# Substitutions in an antibody Fv against ribosomal protein bS16

The surface this Fv covered on bS16, a protein of the bacterial small ribosomal subunit, ran across several strands, a neighbouring loop and one side of a helix. It mixed aromatic and aliphatic side chains with charges of both signs.

Target sequence: MLRIRLSRKGAKKKPFYRIVVAERRSARDGSFVQSLGYYNPRTDPIQLEVDLTEAENWIKKGAQPSDTVGSLLKIARRRKALEPPAASSITTSAPVATPEARHVEPDS

Starting Fv: VH: QVQLVQSGAEVKKPGASVKVSCKASGYTFTSHLMHWVRQAPGQGLEWMGRIAASAGIPKYAPRLQDRVTMTRDTSTSTVYMELSSLRSEDTAVYYCARLYDGNDDPDDYWGQGTTVTVSS VL: DVVMTQSPLSLPVTLGQPASISCKSSQSLPNFGGYPPLNWFQQRPGQSPRRLIYEGSNLDSGVPDRFSGSGSGTDFTLKISRVEAEDVGVYYCMQNRPTSYTFGQGTRLEIK

Predicted starting complex, target first:
């Protein structure tokens, strides 16, 4: 069973994360199938970059997002919905903090 | 030992299609992505896209998405790249590669390349 | 759609001298704690490409320490402290953000 979860990257007191597709039984820093993006909780607003189209494709194929990733995907979808519609690529680095996910800890 | 072995050289006419295969061995095929990269004679490298071997989910470079199809067969650990409506500028060496995607195995591996020649 | 621009495109170097290759991205690459999604590849004549550097500055296994990578944001550099005959080839930067990958146009390194 595949999941979409955070994978820790960075120093002990300076965490940041990859958003990854991985086997459910994988260790939290173990192998993963694919990176979907990045999340840095240490900035205000948070840095969040995720390929929403790819994430949705994986969910349609049965991958289960963690509660934490679910919250981050909601933020990313909201940021995309607030972008001007003209000719922009999807950006997940929008500088918006929301009350739902100020600082998000990884699932383990 | 990781190996990626590609199918042999192809000669095609404009308007035809080509399907190149890449057989993987030496690792868990379904745990990784496979990328395709091409190189026209005397030119640089161009990323064509990738496929997740587990779910068969592809992602294509925007310039090629209308003409490229990537598939895989998990029973033979083989990835395929098909390029349709061939033009002379599609003449290139086509590589499959297992590239570093930020996982805990940083090494990359490349196939030997498949020469595709498109001429009238 | 991130464009990677290398300079110079042709780099003749005297054996034993340093070499430096610049790579600029059309968009700032994320720099998560010093790990930008920026790679350097070498392609020797007649061979498949080989990665030298990943995440901006990490050497791949078996790559000599005369190679180094640096940079952040939009500006990245590959350096060779002392060029050897085996270094002849074409060098490519590549950004690997999860949404798409793009290569620079390549830098041909030659011995004078």
């Amino acid at each position: 069973m595949l999941r979409i979860r955070l994978s820790r990257k960075g120093a002990k007191k300076k965490p940041f994360y990859r958003i990854v597709v991985a086997e459910r039984r994988s260790a939290r820093d173990g192998s993963f199938v694919q990176s979907l993006g990045y999340y840095n909780p240490r900035t205000d607003p948070i840095q969040l970059e995720v390929d929403l189209t790819e994430a949705e494709n994986w969910i349609k194929k049965g991958a289960q997002p963690s509660d934490t990733v679910g919250s981050l995907l909601k933020i990313a979808r909201r940021r995309k919905a607030l972008e001007p519609p003209a000719a922009s690529s999807i950006t997940t680095s929008a500088p918006v903090a929301t009350p739902e996910a100020r600082h998000v800890e990884p699932d383990s | 030992q990781v190996q990626l072995v590609q199918s042999g050289a192809e000669v095609k006419k404009p308007g035809a299609s080509v399907k190149v295969s890449c057989k993987a061995s030496g690792y868990t095929f379904t745990s990784h992505l496979m990328h395709w990269v091409r190189q026209a004679p005397g030119q640089g490298l161009e990323w064509m896209g990738r496929i997740a071997a587990s779910a068969g989910i592809p992602k294509y470079a925007p310039r090629l998405q209308d003409r490229v199809t990537m598939t895989r067969d998990t029973s033979t650990s083989t990835v395929y790249m098909e390029l349709s409506s061939l033009r002379s500028e599609d003449t290139a060496v086509y590589y499959c590669a297992r590239l570093y995607d930020g996982n805990d195995d940083p090494d990359d591996y490349w196939g030997q390349g498949t020469t595709v020649t498109v001429s009238s | 759609d991130v464009v990677m621009t290398q300079s110079p495109l042709s780099l003749p170097v005297t054996l034993g001298q340093p070499a430096s290759i610049s790579c600029k991205s059309s968009q700032s690459l994320p720099n998560f704690g010093g790990y930008p999604p920026l790679n350097w590849f070498q392609q020797r004549p007649g061979q498949s490409p080989r990665r030298l550097i990943y995440e901006g500055s990490n050497l791949d296994s078996g790559v000599p320490d005369r190679f180094s990578g640096s940079g952040s944001g939009t500006d990245f550099t590959l350096k060779i402290s002392r060029v050897e005959a085996e270094d002849v080839g074409v060098y490519y930067c590549m950004q690997n953000r999860p949404t798409s990958y793009t290569f620079g146009q390549g830098t041909r390194l030659e011995i004078k």

All structures and binding outcomes here were in silico predictions, not measurements. H: and L: mark the binder's heavy and light chains, and unprefixed residues belong to the target. Numbering is sequential along each chain and follows no antibody scheme.

## Step 1: H:Ser31 and L:Pro37

H:serine 31 to aspartate was paired with L:proline 37 to asparagine. The serine had only brushed Phe32 and Val33, and the proline Tyr38. This variant was predicted to bind far less strongly than the start, which remained the current lead. No reliable pose emerged, so contacts could not explain the loss or assign it to either substitution.

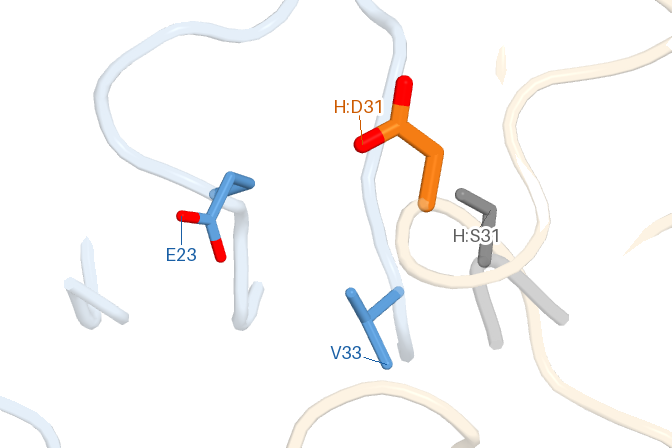
H:serine 31 to aspartate near Glu23 and Val33, with the old side chain gray, the new one orange and target residues blue. Only one of the repeated predictions is pictured each time, with dashes for its possible hydrogen bonds; a bond that most other predictions lack is treated as absent in the text.

## Step 2: H:Ser54 and H:Pro58

In CDR-H2, H:serine 54 to leucine came with H:proline 58 to asparagine. The serine had grazed Leu2, Val33 and Trp58, and the proline Glu54. One would expect this variant to bind more tightly than the start, and it became the current lead.

H:Leu54 settled against Leu2, while H:Asn58 still hardly reached Glu54. Better filling of a hydrophobic patch was a plausible reason, though neither substitution was tried alone.

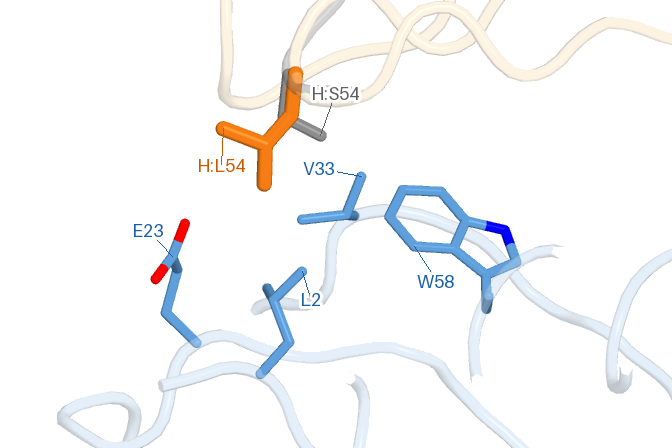
H:serine 54 to leucine, with Leu2, Glu23, Val33 and Trp58.

## Step 3: H:Lys59 and H:Tyr100

H:lysine 59 to valine accompanied H:tyrosine 100 to phenylalanine. The lysine had formed a salt bridge with Asp51, and the tyrosine had skimmed Arg18. The predicted association deteriorated sharply, and the pair was dropped.

The pose shifted, with H:Val59 just reaching Glu54, H:Phe100 lacking a steady partner and H:Arg50 gaining a salt bridge to Glu54. Losing the charge pair with Asp51 may have outweighed that gain.

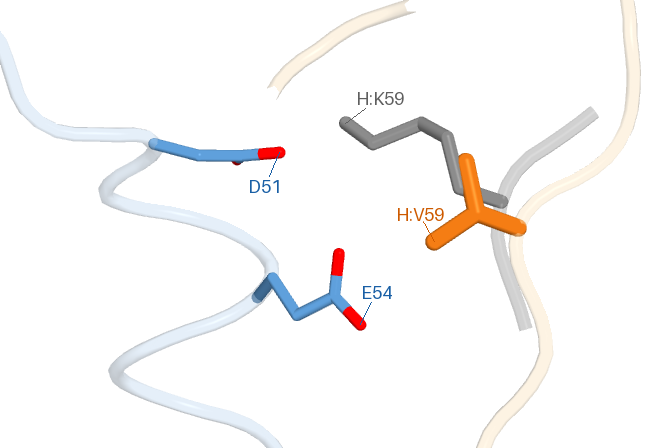
H:lysine 59 to valine, with Asp51 and Glu54.

## Step 4: L:Pro37

L:proline 37 to phenylalanine changed a CDR-L1 residue that had no consistent target contact in the current lead. The binder's modelled hold was stronger, and the substitution was kept.

The new ring lay against Tyr38, probably burying aromatic surface that proline could not reach. Elsewhere, H:Arg50 gained a salt bridge with Glu54, H:Lys59 leaned on that same glutamate, and L:Phe32 met Lys9.

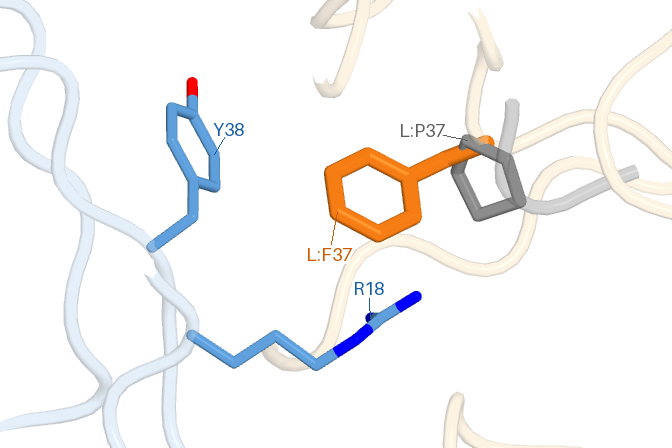
L:proline 37 to phenylalanine, with Arg18 and Tyr38.

## Step 5: L:Gly33 and L:Tyr35

L:glycine 33 to alanine was combined with L:tyrosine 35 to aspartate. In the current lead, the glycine grazed Phe16 and the tyrosine had no steady partner. The predicted grip neither tightened nor loosened appreciably, so neither was kept.

Both new residues rested against Lys9, and L:Asp35 formed a salt bridge with it. An exposed ion pair often barely repays the cost of shedding water, which may have applied here.

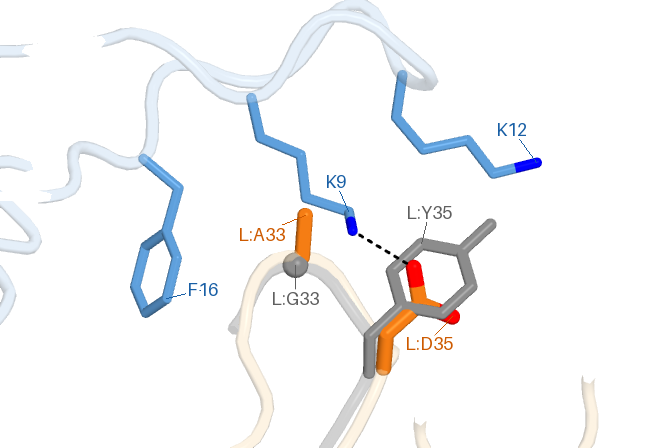
L:glycine 33 to alanine and L:tyrosine 35 to aspartate, with Lys9, Lys12 and Phe16.

## Step 6: H:Leu33 and H:Asn103

H:leucine 33 to proline and H:asparagine 103 to glycine replaced residues lying against Gln34 and Phe32, respectively. The variant was predicted to bind about as strongly, and the current lead stood.

H:Pro33 only brushed Val33 and Gln34, and H:Gly103 hardly met Phe32. The backbone of H:Asp101 gained a hydrogen bond to Arg18, perhaps offsetting the lighter packing.

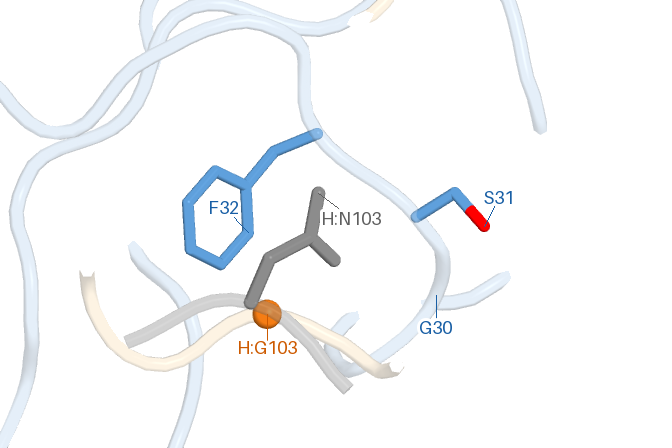
H:asparagine 103 to glycine, with Gly30, Ser31 and Phe32.

## Step 7: H:Asn58 and L:Thr99

H:asparagine 58 to phenylalanine came with L:threonine 99 to arginine. The asparagine had skimmed Glu54, while the threonine had hydrogen-bonded to Glu49 and nestled against it and Asp51. One would expect far weaker binding than for the current lead, and the pair was discarded.

The complex could not be placed with confidence. Arginine may have been too long for the threonine's niche despite the acidic neighbours, but the phenylalanine could also have been responsible.

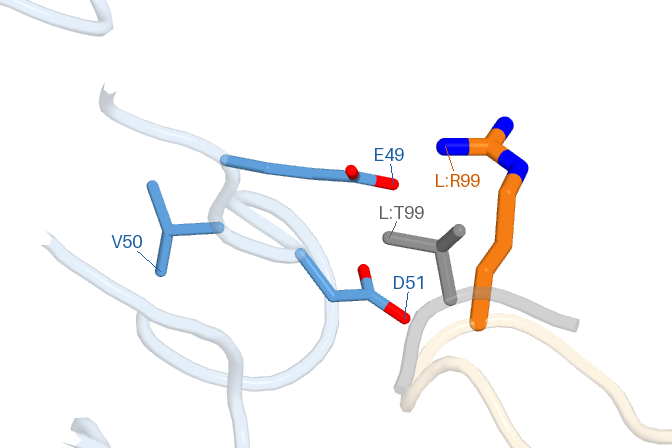
L:threonine 99 to arginine, with Glu49, Val50 and Asp51.

## Step 8: H:Gly102

H:glycine 102 to serine added a side chain where CDR-H3 had lightly touched Arg18 and Phe32. The computed association deteriorated, so glycine stayed.

Serine grazed only Phe32. H:Asp104 traded its packing against Gly30 for a hydrogen bond to Ser31, and L:Pro98 eased off Ser35. The loop may have relied on glycine's backbone freedom.

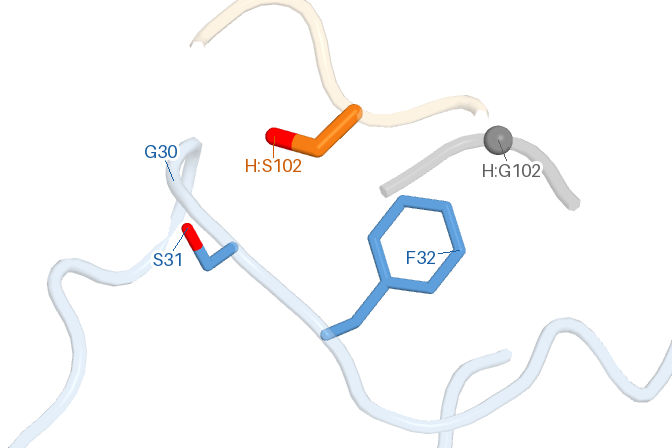
H:glycine 102 to serine near Gly30, Ser31 and Phe32, with the old binder overlaid on the new pose.

## Step 9: L:Phe37

L:phenylalanine 37 to leucine exchanged the ring lying against Tyr38 for a branched side chain. The binder's predicted hold was weaker, and phenylalanine was retained.

Leucine still reached Tyr38, but its neighbours rearranged: L:Pro30 came off Tyr38, L:Phe32 swapped Lys9 for Gln47, and L:Tyr35 met Phe16. Together with step 4, this suggested that the broad, flat ring supplied something beyond hydrophobicity.

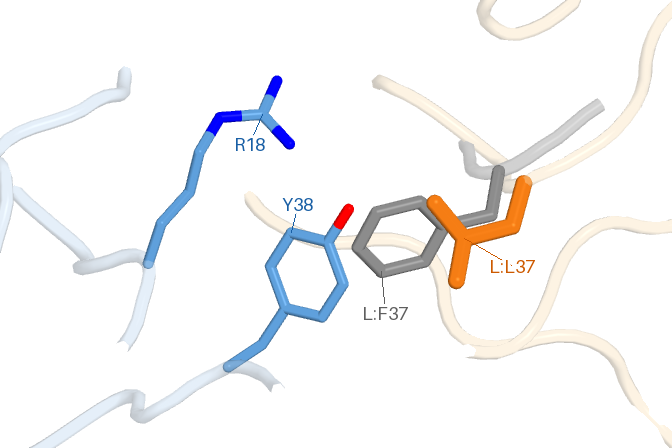
L:phenylalanine 37 to leucine, with Arg18 and Tyr38.

## Step 10: H:His32 and H:Arg50

H:histidine 32 to tyrosine was paired with H:arginine 50 to phenylalanine. The histidine had brushed Val33, and the arginine had formed a salt bridge with Glu54. The modelled grip loosened greatly, and neither was kept.

In a shifted pose, H:Tyr32 hydrogen-bonded to the Asp29 backbone and rested on Gly30, while H:Phe50 merely grazed Val33. H:Ala52 left Trp58, and H:Ile57 replaced H:Leu54 against Leu2. The new contacts apparently could not make up for the lost salt bridge and displaced CDR-H2.

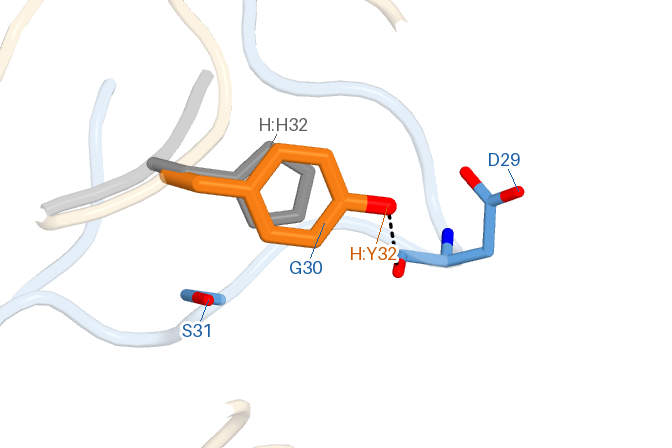
H:histidine 32 to tyrosine near Asp29, Gly30 and Ser31, with the old binder overlaid on the new pose.

## Step 11: H:Thr30 and H:Asp101

H:threonine 30 to valine accompanied H:aspartate 101 to threonine. Both old residues had made only glancing contacts, the first with Val33 and the second with Arg18 and the stretch from Phe32 to Ser35. The variant was predicted to bind less strongly and was set aside.

H:Val30 had no steady contact, and H:Thr101 skimmed Arg18, Phe32 and Ser35. These small local changes explained little, although L:Thr99 losing its hydrogen bond and packing with Glu49 suggested an indirect effect.

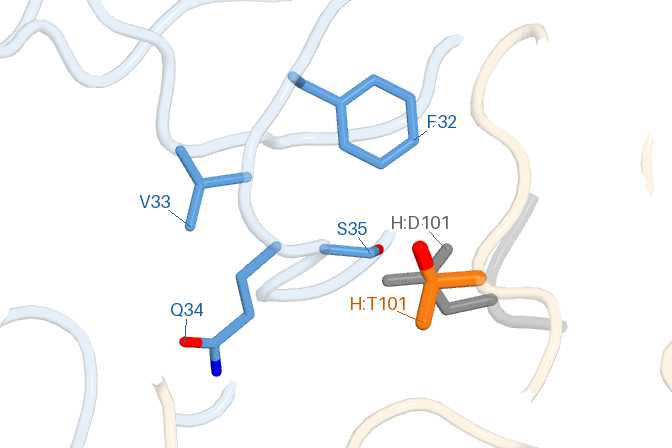
H:aspartate 101 to threonine, with Phe32, Val33, Gln34 and Ser35.

## Step 12: H:Ile57

H:isoleucine 57 to arginine altered a residue seated against Asn57 and Trp58 on the target's helix. One would expect this variant to bind far more weakly than the current lead, which stayed in place. No dependable pose was obtained. A long, charged side chain plausibly fitted poorly where a compact hydrophobe had covered the tryptophan.

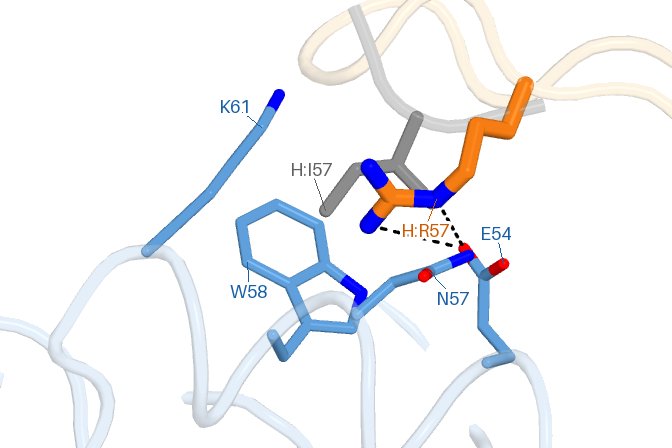
H:isoleucine 57 to arginine, with Glu54, Asn57, Trp58 and Lys61.

## Step 13: H:Ile57

H:isoleucine 57 to tyrosine put an aromatic residue at the same contact with Asn57 and Trp58. The predicted association deteriorated severely, and isoleucine stayed. The pose was again uncertain. Since arginine and tyrosine are both larger and more polar than isoleucine, a snug nonpolar fit seemed the likeliest requirement.

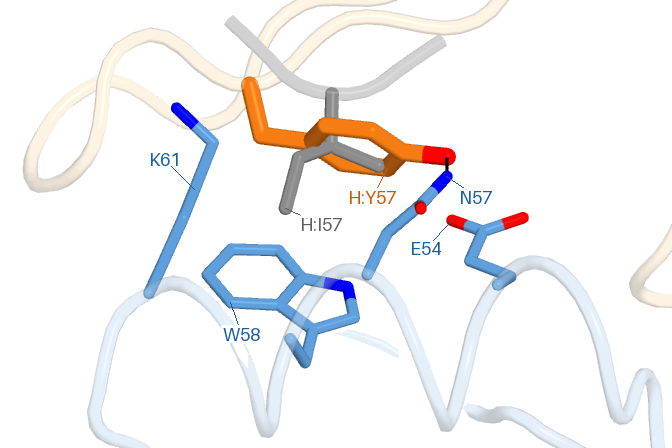
H:isoleucine 57 to tyrosine, with Glu54, Asn57, Trp58 and Lys61.

## Step 14: H:Asn103

H:asparagine 103 to aspartate changed the charge of a residue resting on Phe32 while preserving its shape. The binder's computed hold was weaker, so asparagine remained.

Aspartate still lay against Phe32, but L:Thr99 lost its hydrogen bond to Glu49 and L:Phe32 left Tyr17. Because glycine had been tolerated here within the step 6 pair, the cost may have come from placing a negative charge against an aromatic ring.

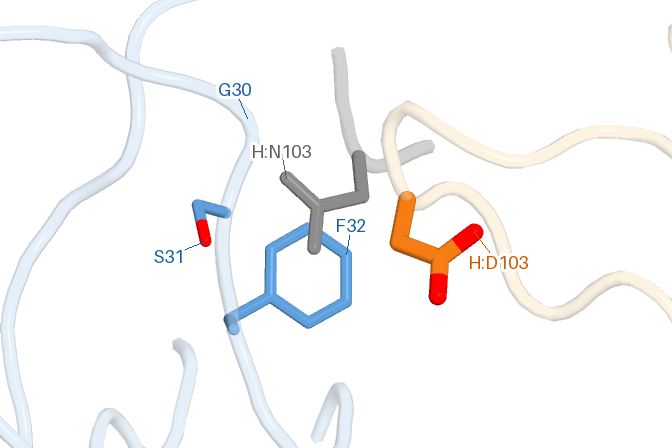
H:asparagine 103 to aspartate, with Gly30, Ser31 and Phe32.

## Step 15: H:Asp104 and L:Gly33

H:aspartate 104 to proline came with L:glycine 33 to aspartate. H:Asp104 had rested on Gly30 and shared a backbone hydrogen bond with it, while L:Gly33 had brushed Phe16. The predicted grip stayed about the same, and the current lead was retained.

H:Pro104 lay against Gly30 and Ser31, and L:Asp33 formed a salt bridge with Lys14. These gains may have balanced the missing backbone hydrogen bond.

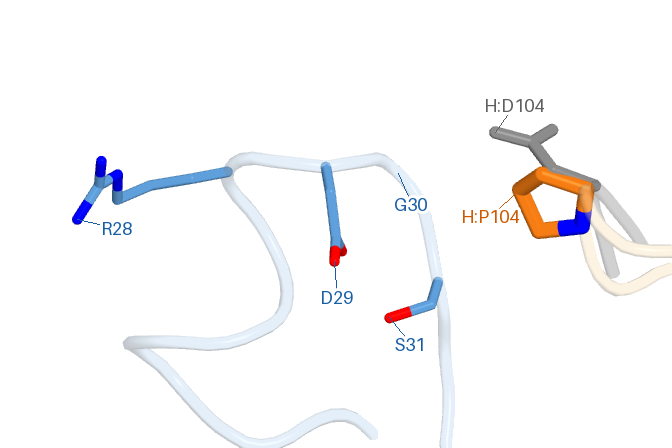
H:aspartate 104 to proline, with Arg28, Asp29, Gly30 and Ser31.

## Step 16: H:Leu33 and L:Tyr35

H:leucine 33 to proline was now paired with L:tyrosine 35 to phenylalanine. The leucine had leaned on Gln34, and the tyrosine had lacked a steady contact. The variant was predicted to bind more strongly, and it became the current lead.

L:Phe35 settled against Lys9, H:Pro33 just reached Val33 and Gln34, and L:Arg97 added packing against Glu49. A phenyl ring can favorably cover lysine's long side chain, which may have helped. Step 6 had not isolated the proline, however, so the credit stayed with the pair.

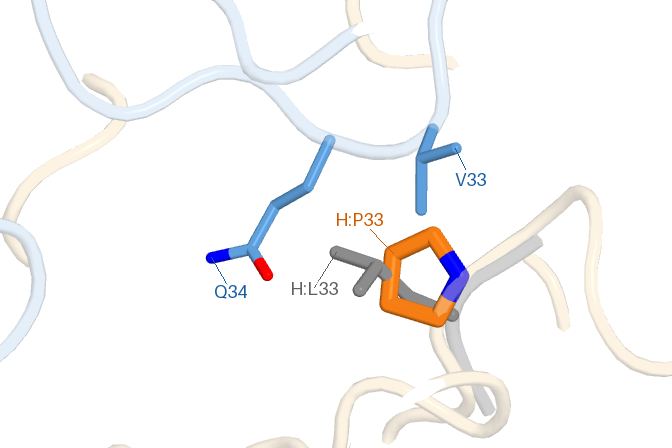
H:leucine 33 to proline, with Val33 and Gln34.

## Step 17: L:Pro98

L:proline 98 to arginine changed a CDR-L3 residue lying along Ser35, Leu36 and Gly37. One would expect much weaker binding than for the current lead, so proline stayed. Without a trustworthy pose the reason was uncertain, but arginine may have crowded the strand while making the loop less rigid.

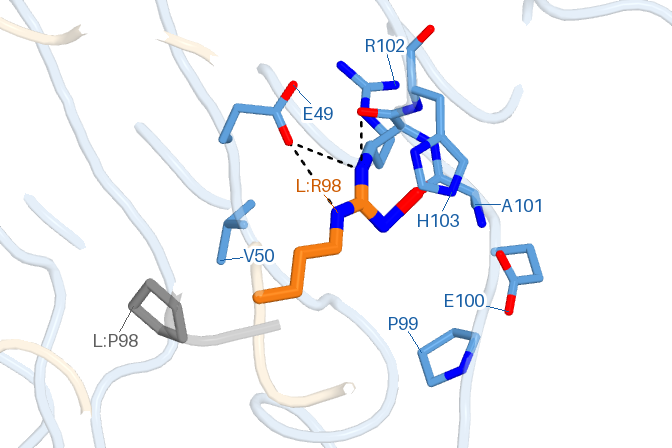
L:proline 98 to arginine, with target residues Glu49, Val50 and Pro99 through His103.

## Step 18: L:Arg97

L:arginine 97 to tyrosine replaced a residue that had both packed against Glu49 and formed a salt bridge with it. The predicted grip loosened drastically, and arginine was kept. No convincing pose emerged, though tyrosine's inability to supply the positive charge was a reasonable explanation.

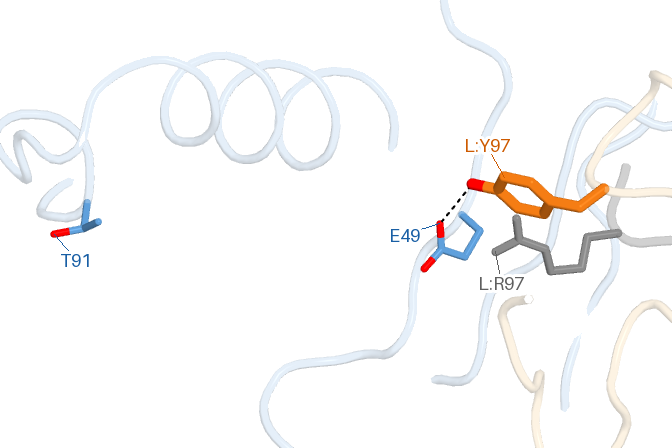
L:arginine 97 to tyrosine, with Glu49 and Thr91.

## The best design and what the target favored

The step 16 variant was the best overall and was predicted to bind far better than the start, with a confidently modelled interface. It carried H:Leu54 and H:Asn58 from step 2, L:Phe37 from step 4, and H:Pro33 and L:Phe35 from step 16.

Final Fv: VH: QVQLVQSGAEVKKPGASVKVSCKASGYTFTSHPMHWVRQAPGQGLEWMGRIAALAGINKYAPRLQDRVTMTRDTSTSTVYMELSSLRSEDTAVYYCARLYDGNDDPDDYWGQGTTVTVSS VL: DVVMTQSPLSLPVTLGQPASISCKSSQSLPNFGGFPFLNWFQQRPGQSPRRLIYEGSNLDSGVPDRFSGSGSGTDFTLKISRVEAEDVGVYYCMQNRPTSYTFGQGTRLEIK

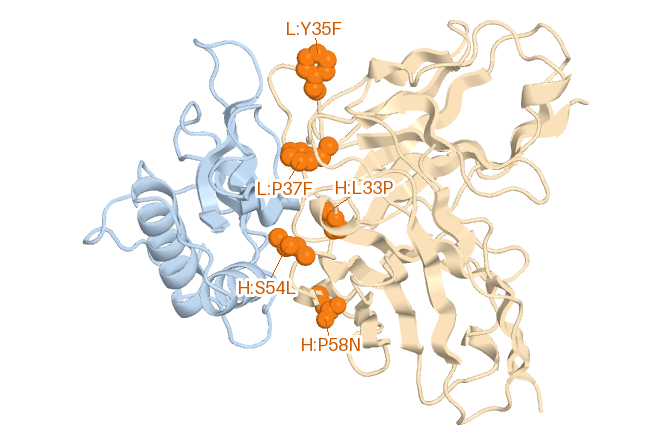
The whole final complex, with the target pale blue, the binder pale orange and side chains that differ from the start as orange spheres.

The predictions favored aliphatic side chains over Leu2, Val33 and Trp58, supplied by H:Ala52, H:Leu54, H:Ala55 and H:Ile57. Around Lys9, Phe16 and Tyr38 they favored aromatic rings: L:Phe32, L:Phe35 and, with the clearest support, L:Phe37. The target's acidic residues were best met by positive partners, with L:Arg97 at Glu49, H:Lys59 at Asp51 and H:Arg50 at Glu54. L:Glu55, which was never varied, paired with Lys9 and Arg18.

Where the CDR3 loops approached the target, the predictions preferred small or uncharged residues: L:Pro98, L:Thr99, H:Gly102 and H:Asn103. They argued against bulky polar replacements for H:Ile57 or L:Pro98, a negative charge in place of H:Asn103, and the removal of any of those positive partners.